# Refining a minibinder against a DUF3297 family protein

The target was a DUF3297 family protein from Alphaproteobacteria: MSQTPPDRLSTNEKSPHYDAAVLERGVGVRFRGVEKNNVEEYCVSEGWVRLSVGTTKDRFGNPLTLKLQGEVEPYFRDIAD

The starting design was an 80-residue minibinder: MNRRKLSRLEMRLEEILREIEELLGLGGEGEVQIEIDLEHFENAEQLIEFLKSFLRMLIEEENYSPEVIRKLRRLLRRLD

Structure prediction before any mutation:
Amino acid sequence: MSQTPPDRLSTNEKSPHYDAAVLERGVGVRFRGVEKNNVEEYCVSEGWVRLSVGTTKDRFGNPLTLKLQGEVEPYFRDIAD
Amino acid sequence: MNRRKLSRLEMRLEEILREIEELLGLGGEGEVQIEIDLEHFENAEQLIEFLKSFLRMLIEEENYSPEVIRKLRRLLRRLD
């Protein structure tokens, strides 16, 4: 069982980075040391998180999001890394 | 919304995002860059409501100092 989440992970089922088994463990994300909720996707090596904000969908049916550039630390909630 | 109003919103968006980035830096997040993809928004009103929702999220869910929270609330009021 891996002790750290993957480099890139998405909660969007349409994304190639979606991984239900990983998500079922519970993944927390710290951005520059601050816990971020509503993280739709992150990438550690590229250094960003994508946050979903509200429940409104865009013109393509996806959640409206914004991206924060910076240091990302994902962790599994079941390990409390 | 016509093209001229969208252009003014794009310029104001950059200013608003920089202001938010500065506040997040004061809150301990350092050099933060925020990116929003305008093509996913149907109109200016949706973008404004999105920004207001983001500010509310920061105020309610983030662990920022009272000074930073006060400034985030002031910015939120400017969008109302």

The site centred on a target strand carrying Leu66, Lys67, Leu68 and Gln69, which paired with a short binder strand. Nearby lay the target's hydrophobic Phe31, Val53 and Leu64, and its charged Arg32, Lys36 and Asp58. Every structure and outcome here came from computation, not from experiment.

## 1. Glu29 to Lys

We began in a binder loop, where Glu29 hydrogen-bonded to target Arg32 through the backbone, lay against target Arg32 and Val34, and formed a salt bridge with target Lys36. Against this target, the Lys variant was predicted to be the better binder, and it became the working design.

Lys29 kept only the backbone bond, but binder Gly25 and Gly30 now bonded to Arg32 too. The charge reversal probably let the loop resettle around that arginine.

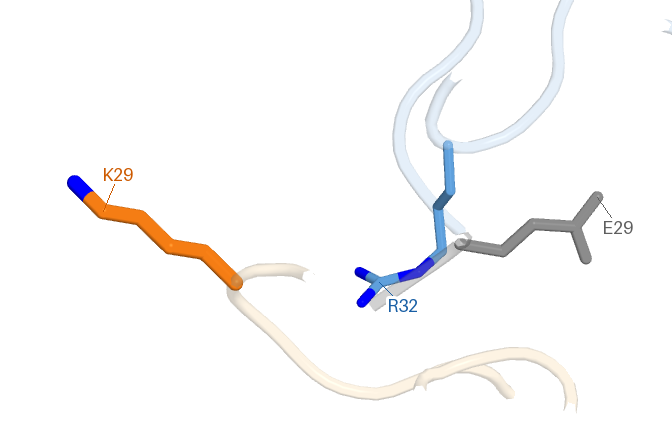
Glu29 to Lys beside target Arg32, with the old binder laid onto the new pose, the old side chain gray, the new orange and the target blue. Throughout, dashed lines are the polar contacts of just the one model drawn; the discussion ignores those that don't recur across predictions.

## 2. Gly28 to Phe, Glu35 to Leu

Gly28 made a backbone bond to target Arg32, while the binder's Glu35 paired with target Lys67 and hydrogen-bonded to target Gln69. It seemed that these substitutions left predicted affinity lower.

Leu35 preserved the pairing but lost the Gln69 bond. Phe28 found no lasting partner, and binder Lys29 and Gly30 released Arg32, perhaps because the loop needed glycine's flexibility.

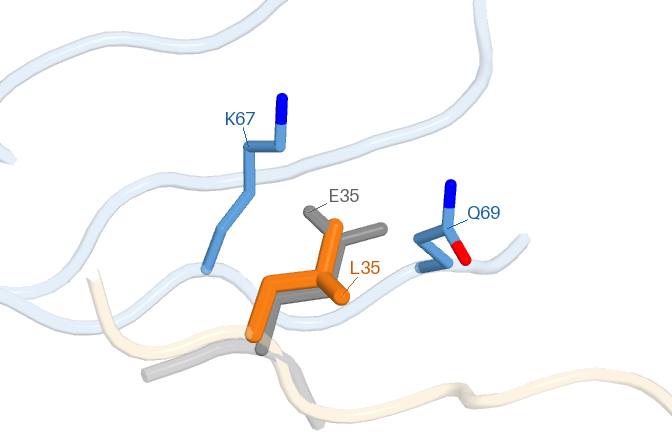
Glu35 to Leu, with target Lys67 and Gln69.

## 3. Leu24 to Ile, His40 to Met, Glu61 to Arg

Leu24 rested on target Leu68, and His40 hydrogen-bonded to target Asp58. Glu61 bridged to target Lys36 and bonded to the backbone of target Asn37. When these substitutions went in, predicted affinity fell sharply.

Ile24 left Leu68, Met40 packed without the hydrogen bond, and Arg61, plausibly repelled by Lys36, lost touch with the target. Any of these could have mattered.

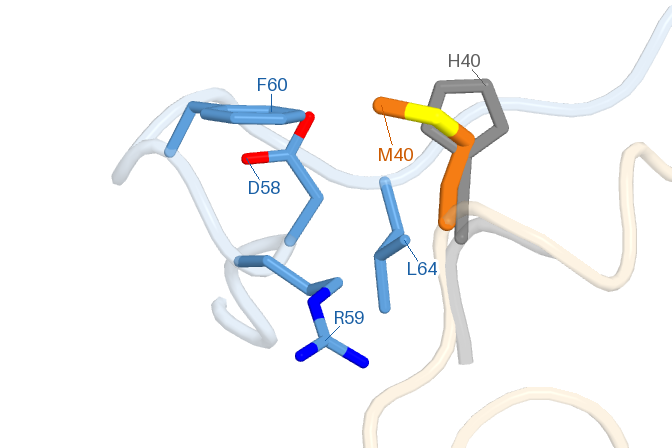
His40 to Met, with target Asp58, Arg59, Phe60 and Leu64.

## 4. Ser53 to Leu, Glu61 to Arg, Tyr64 to Ser

Ser53 grazed target Val53, Glu61 held its salt bridge, and Tyr64 touched target Val34 and hydrogen-bonded to target Lys36. Modelled binding strength came out below the working design's.

Leu53 settled against Val53, but neither Arg61 nor Ser64 engaged Lys36. Abandoning that lysine probably outweighed the added packing.

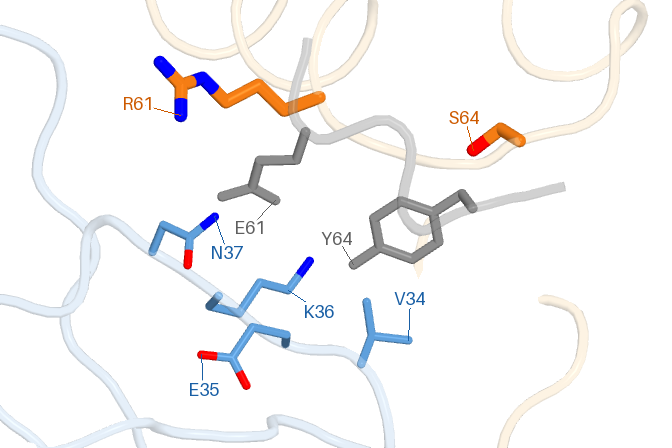
Glu61 to Arg and Tyr64 to Ser, with target Val34, Glu35, Lys36 and Asn37.

## 5. Gly25 to Arg, Leu58 to Gln, Glu61 to Ala

Gly25 bonded to target Arg32, Leu58 brushed target Lys36, and Glu61 paired with that lysine's charge. This variant was predicted to be a far worse binder.

None of the new residues held a contact. Binder Glu62 took over the salt bridge, so the loosened loop around Arg32 or the loss of a hydrophobic helix residue may have contributed.

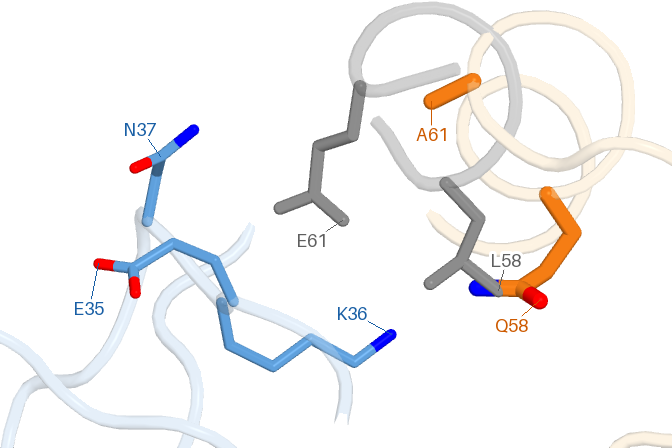
Glu61 to Ala and Leu58 to Gln, with target Glu35, Lys36 and Asn37.

## 6. Gln33 to Thr, Ile36 to Ala, Met57 to Gln

Gln33 paired with and lay against target Gln69, Ile36 skimmed target Leu66, and Met57 touched target Asn38. Together, the substitutions appeared to leave computed affinity much lower.

Thr33 retained the pairing, and Gln57 hydrogen-bonded to Asn38. Such modest changes hardly explained the drop, though Ala36 may have weakened the binder's own packing.

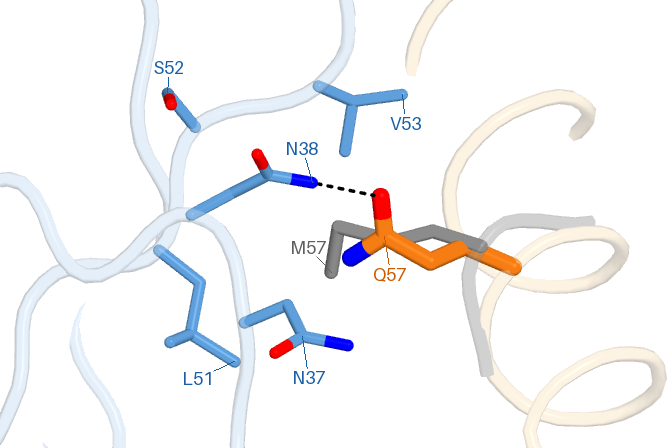
Met57 to Gln, with target Asn37, Asn38, Leu51, Ser52 and Val53.

## 7. Phe50 to Tyr

Phe50, on the binder's second helix, nestled among target Val53, Leu64, Thr65 and Leu66. When we added a single hydroxyl to make Tyr, predicted affinity plunged.

The ring lost Thr65, and binder Gln46 came off Leu64. This largely hydrophobic patch apparently had little room for an extra polar group.

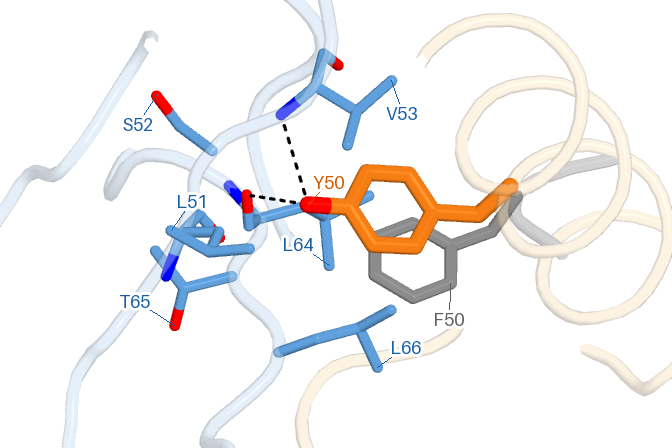
Phe50 to Tyr, with target Val53, Leu64, Thr65, Leu66 and their neighbours.

## 8. Glu35 to Trp

The binder's Glu35 paired with target Lys67, lay along Lys67 and Gln69, and hydrogen-bonded to the latter. Predicted binding strength was about level with the working design, which stayed as it was.

Trp35 reproduced all these interactions. Strand pairing uses the backbone, which likely explains why such a different side chain was tolerated.

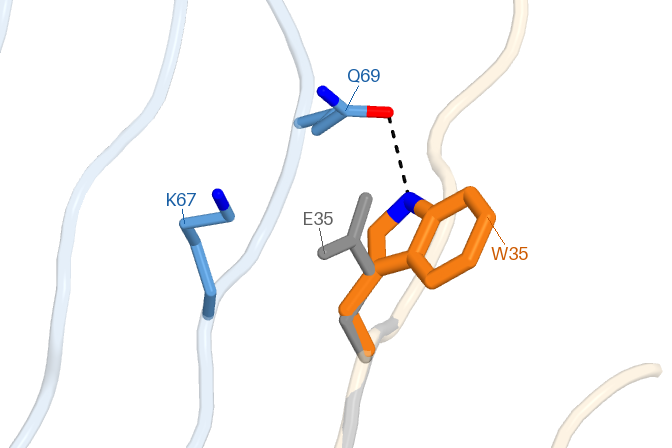
Glu35 to Trp, with target Lys67 and Gln69.

## 9. Phe41 to Lys

Phe41 reached from a binder loop onto target Leu64. The Lys variant was modelled as a much poorer binder.

It could not be placed reliably on the target, so its contacts were unknown. Presumably a charged side chain suited this hydrophobic spot badly.

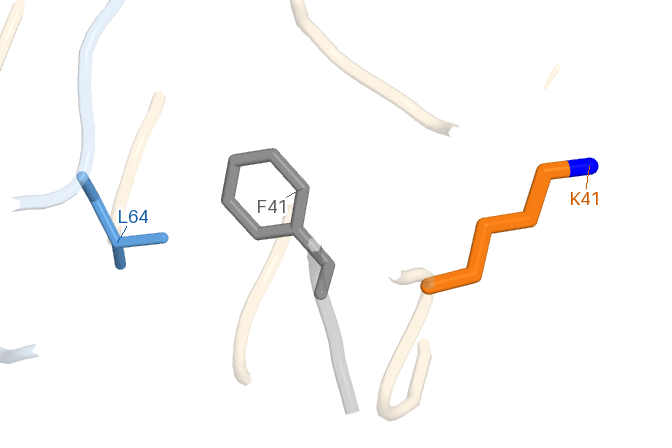
Phe41 to Lys near target Leu64, with the variant laid onto the earlier design's pose.

## 10. Gln33 to Leu, Ile34 to Ala, Phe41 to Leu

Gln33 faced target Gln69, Ile34 spanned target Leu66 and Leu68, and Phe41 covered target Leu64. This combination seemed to leave predicted affinity far lower.

Leu33 and Leu41 kept their partners, but Ala34 no longer reached Leu68. Thinner hydrophobic packing was a likely cause, though no single substitution could be blamed.

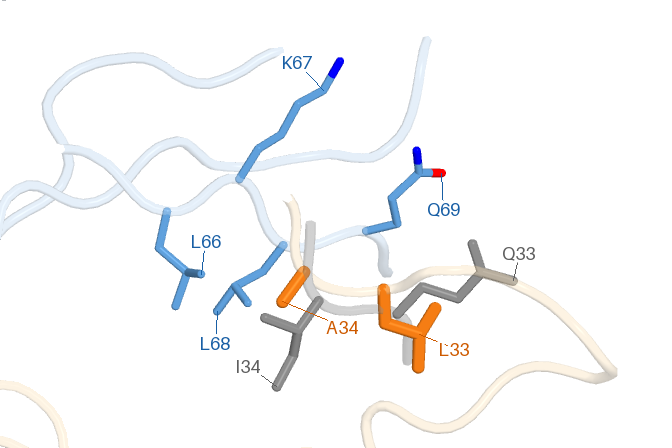
Gln33 to Leu and Ile34 to Ala, with target Leu66, Lys67, Leu68 and Gln69.

## 11. Gln33 to Glu, Glu35 to Gln, Phe41 to Leu

The binder's Gln33 and Glu35 paired with target Gln69 and Lys67, and Phe41 sat on target Leu64. With these substitutions in place, expected affinity fell.

The pairing survived, but Gln35 lost Gln69 and binder Gln46 left Leu64. Leu41 still touched Leu64, though perhaps less fully than a ring could.

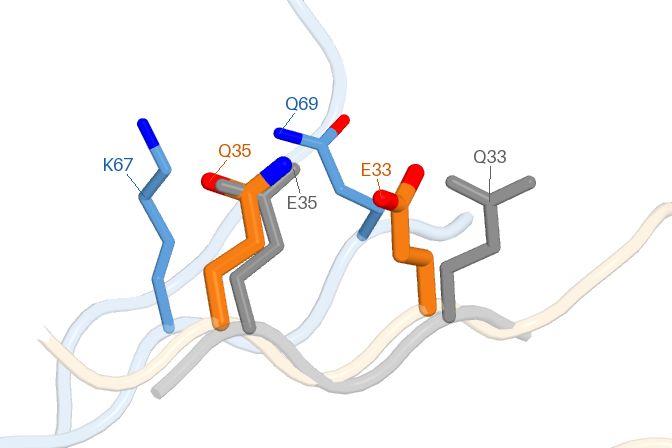
Glu35 to Gln and Gln33 to Glu, with target Lys67 and Gln69.

## 12. Val32 to Glu

Just before the binder's strand, Val32 leaned on target Phe31 and Arg32. Computed binding strength was lower than for the working design.

Glu32 lost both partners and formed no salt bridge with the arginine. Binder Lys29 and Gly30 also let go of Arg32, suggesting that the valine had anchored the loop.

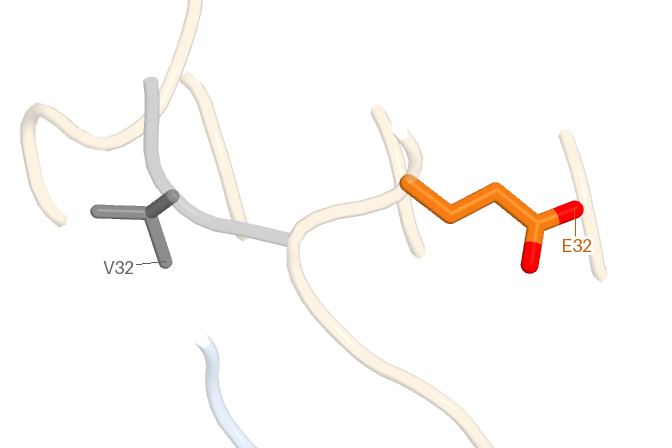
Val32 to Glu, with the old binder laid onto the new pose and no target residue close enough to draw.

## 13. Ser53 to Tyr, Met57 to Glu, Glu61 to Asp

Ser53 grazed target Val53, Met57 touched target Asn38, and Glu61 bridged to target Lys36. The prediction was a far weaker binder.

Tyr53 gained packing on target Val53 and Gly54, while Glu57 scarcely met Asn38. Asp61 kept the charge but lost the bridge, probably because it was too short.

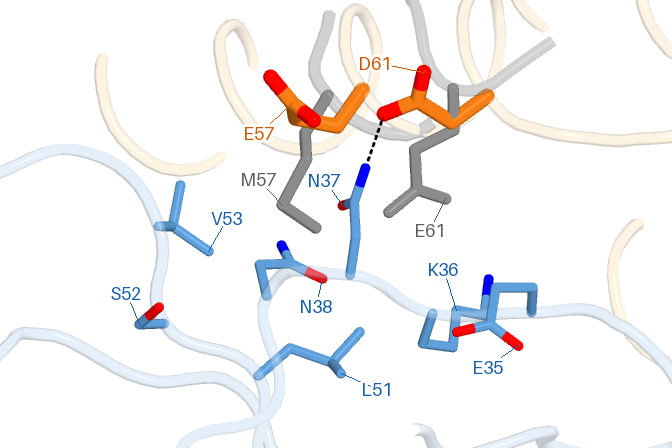
Met57 to Glu and Glu61 to Asp, with target Lys36, Asn37, Asn38 and their neighbours.

## 14. Gln33 to Thr, Ser53 to Asp

Gln33 paired with target Gln69, and Ser53 sat at the fringe of target Val53. These substitutions appeared to leave predicted affinity higher, and both entered the working design.

The contacts barely changed and did not explain the gain. Threonine favors strands and may have steadied the pairing, but its effect was not separated from that of Asp53.

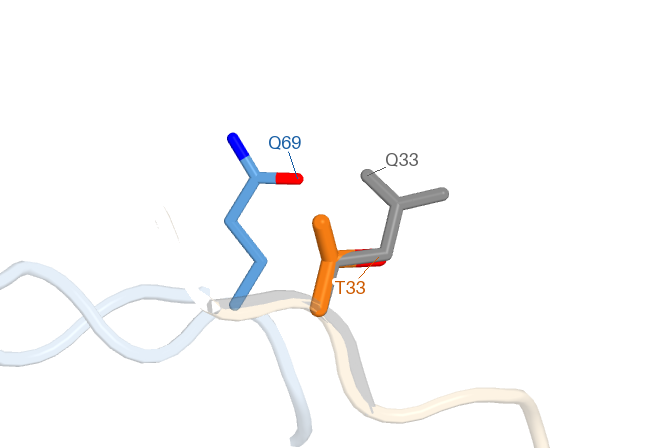
Gln33 to Thr, with target Gln69.

## 15. Met57 to Gln

Met57 still lay against target Asn38. When Gln went in, modelled affinity roughly held, and the working design kept Met.

Gln57 hydrogen-bonded to the backbone of target Ser52 and Gly54, apparently an even trade. With Thr33 also accepted, suspicion for step 6 shifted toward Ala36.

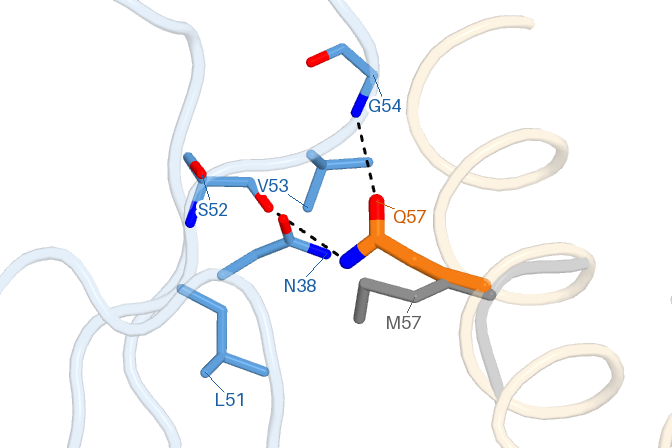
Met57 to Gln, with target Asn38, Ser52, Gly54 and their neighbours.

## 16. Glu31 to Pro, His40 to Gly, Phe50 to Tyr

Glu31 brushed target Arg32 and Gln69, His40 bonded to target Asp58, and Phe50 filled the hydrophobic patch. Predicted binding strength was far below the working design's.

Pro31 stayed peripheral, and Gly40 lost the Asp58 bond. Tyr50 bonded to the backbone of target Leu64 and Leu66, yet step 7 made it a leading suspect.

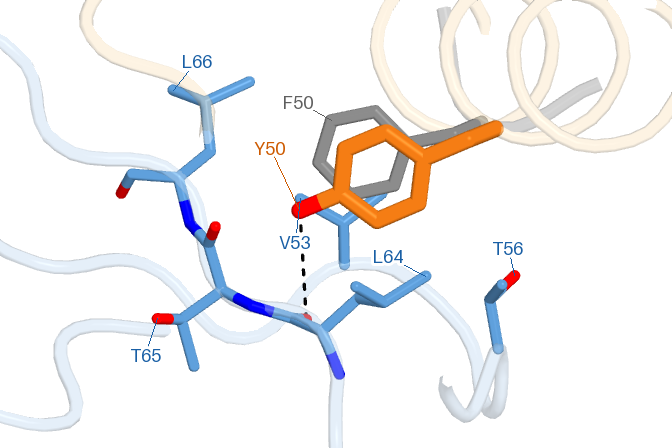
Phe50 to Tyr, with target Val53, Thr56, Leu64, Thr65 and Leu66.

## 17. Arg4 to Leu, Phe50 to Tyr, Met57 to Gln

Arg4 had no regular target partner, Phe50 occupied its patch, and Met57 touched target Asn38. This variant was expected to bind much less well.

Leu4 made no lasting contact, and Gln57 bonded to target Asn38 and Ser52. Tyr50 added backbone bonds to target Leu64 and Thr65, but binder Gln46 again left Leu64. Extra contacts apparently did not pay for accommodating the hydroxyl.

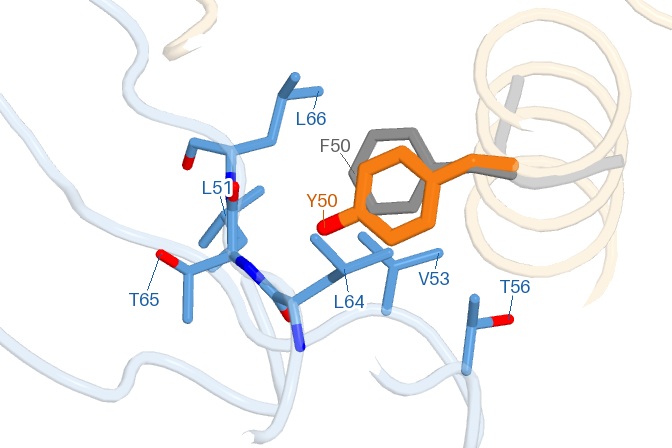
Phe50 to Tyr, with target Val53, Thr56, Leu64, Thr65, Leu66 and Leu51.

## 18. Glu31 to Pro, Glu49 to Arg, Asn63 to Val

Glu31 skimmed target Arg32 and Gln69, and Glu49 had no steady partner. Asn63 touched target Val34 and bonded to the backbone of target Glu35. The substitutions seemed to leave computed affinity higher, and all were carried forward.

Val63 lost the hydrogen bond but offered Val34 a hydrophobic neighbour, while Arg49 remained unengaged. Binder Leu24 and Leu26 gained backbone bonds to Arg32 as Gly28 lost its own. Pro31 may have shaped this loop, though the credit could not be divided.

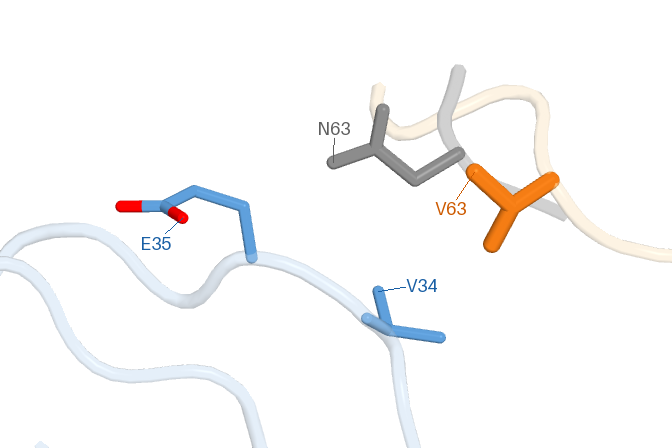
Asn63 to Val, with target Val34 and Glu35.

## 19. Ile34 to Val, Phe50 to Tyr, Phe54 to Val

Ile34 spanned target Leu66 and Leu68, while Phe50 and Phe54 shared target Val53 and Leu66. When all were replaced, predicted affinity dropped steeply.

Val34 and Tyr50 both lost Leu66, and binder Gln46 again left target Leu64. Val54 kept its partners, but the smaller side chains probably compounded the tyrosine's cost.

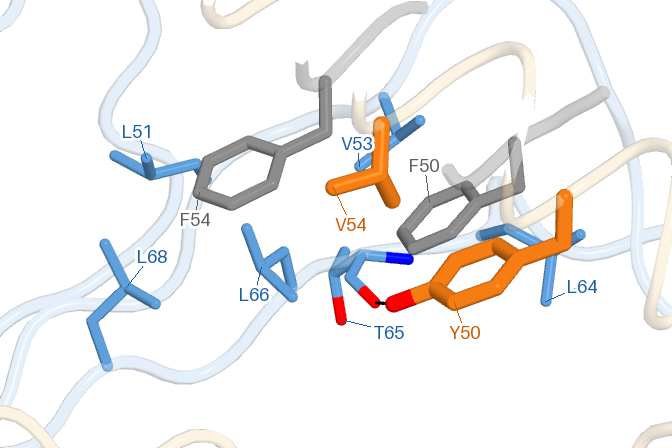
Phe50 to Tyr and Phe54 to Val, with target Val53, Leu64, Leu66, Leu68 and their neighbours.

## What this target wanted

The best design came from step 18. It carried Lys29, Pro31, Thr33, Arg49, Asp53 and Val63, and was predicted to bind far better than the start, with a confidently modelled interface: MNRRKLSRLEMRLEEILREIEELLGLGGKGPVTIEIDLEHFENAEQLIRFLKDFLRMLIEEEVYSPEVIRKLRRLLRRLD

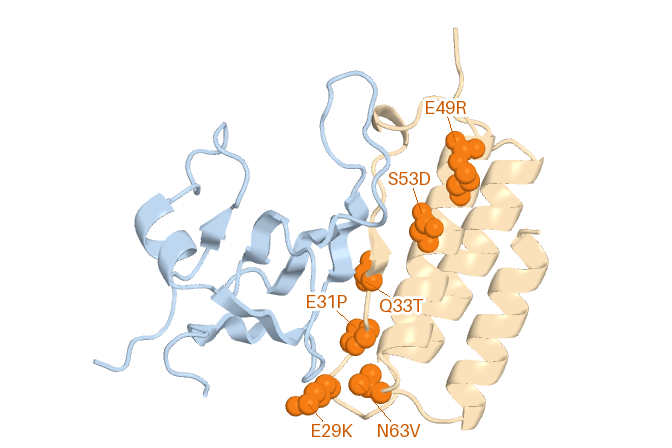
The final complex, with the target pale blue, the binder pale orange and the side chains that differ from the start as orange spheres.

The predictions favored a binder strand paired with target Lys67 and Gln69, with Thr at binder position 33 and either Glu or Trp at 35. Beside it, they favored hydrophobic cover: binder Val32 on target Phe31, Ile34 on target Leu66 and Leu68, Phe41 on target Leu64, and Phe50 and Phe54 over target Val53 and Leu66.

Around the edge, they favored a loop offering its backbone to target Arg32, with Lys29 bridging to target Glu71, and binder Glu61 reaching target Lys36. Every variant that replaced Glu61 fared worse, though always alongside other substitutions.

The clearest things to avoid were Tyr at binder position 50, Lys at 41 and Glu at 32, each predicted to weaken binding on its own. Shrinking the hydrophobic side chains or replacing the loop glycines looked risky too, and added hydrogen bonds did not rescue the designs that disturbed the hydrophobic patch.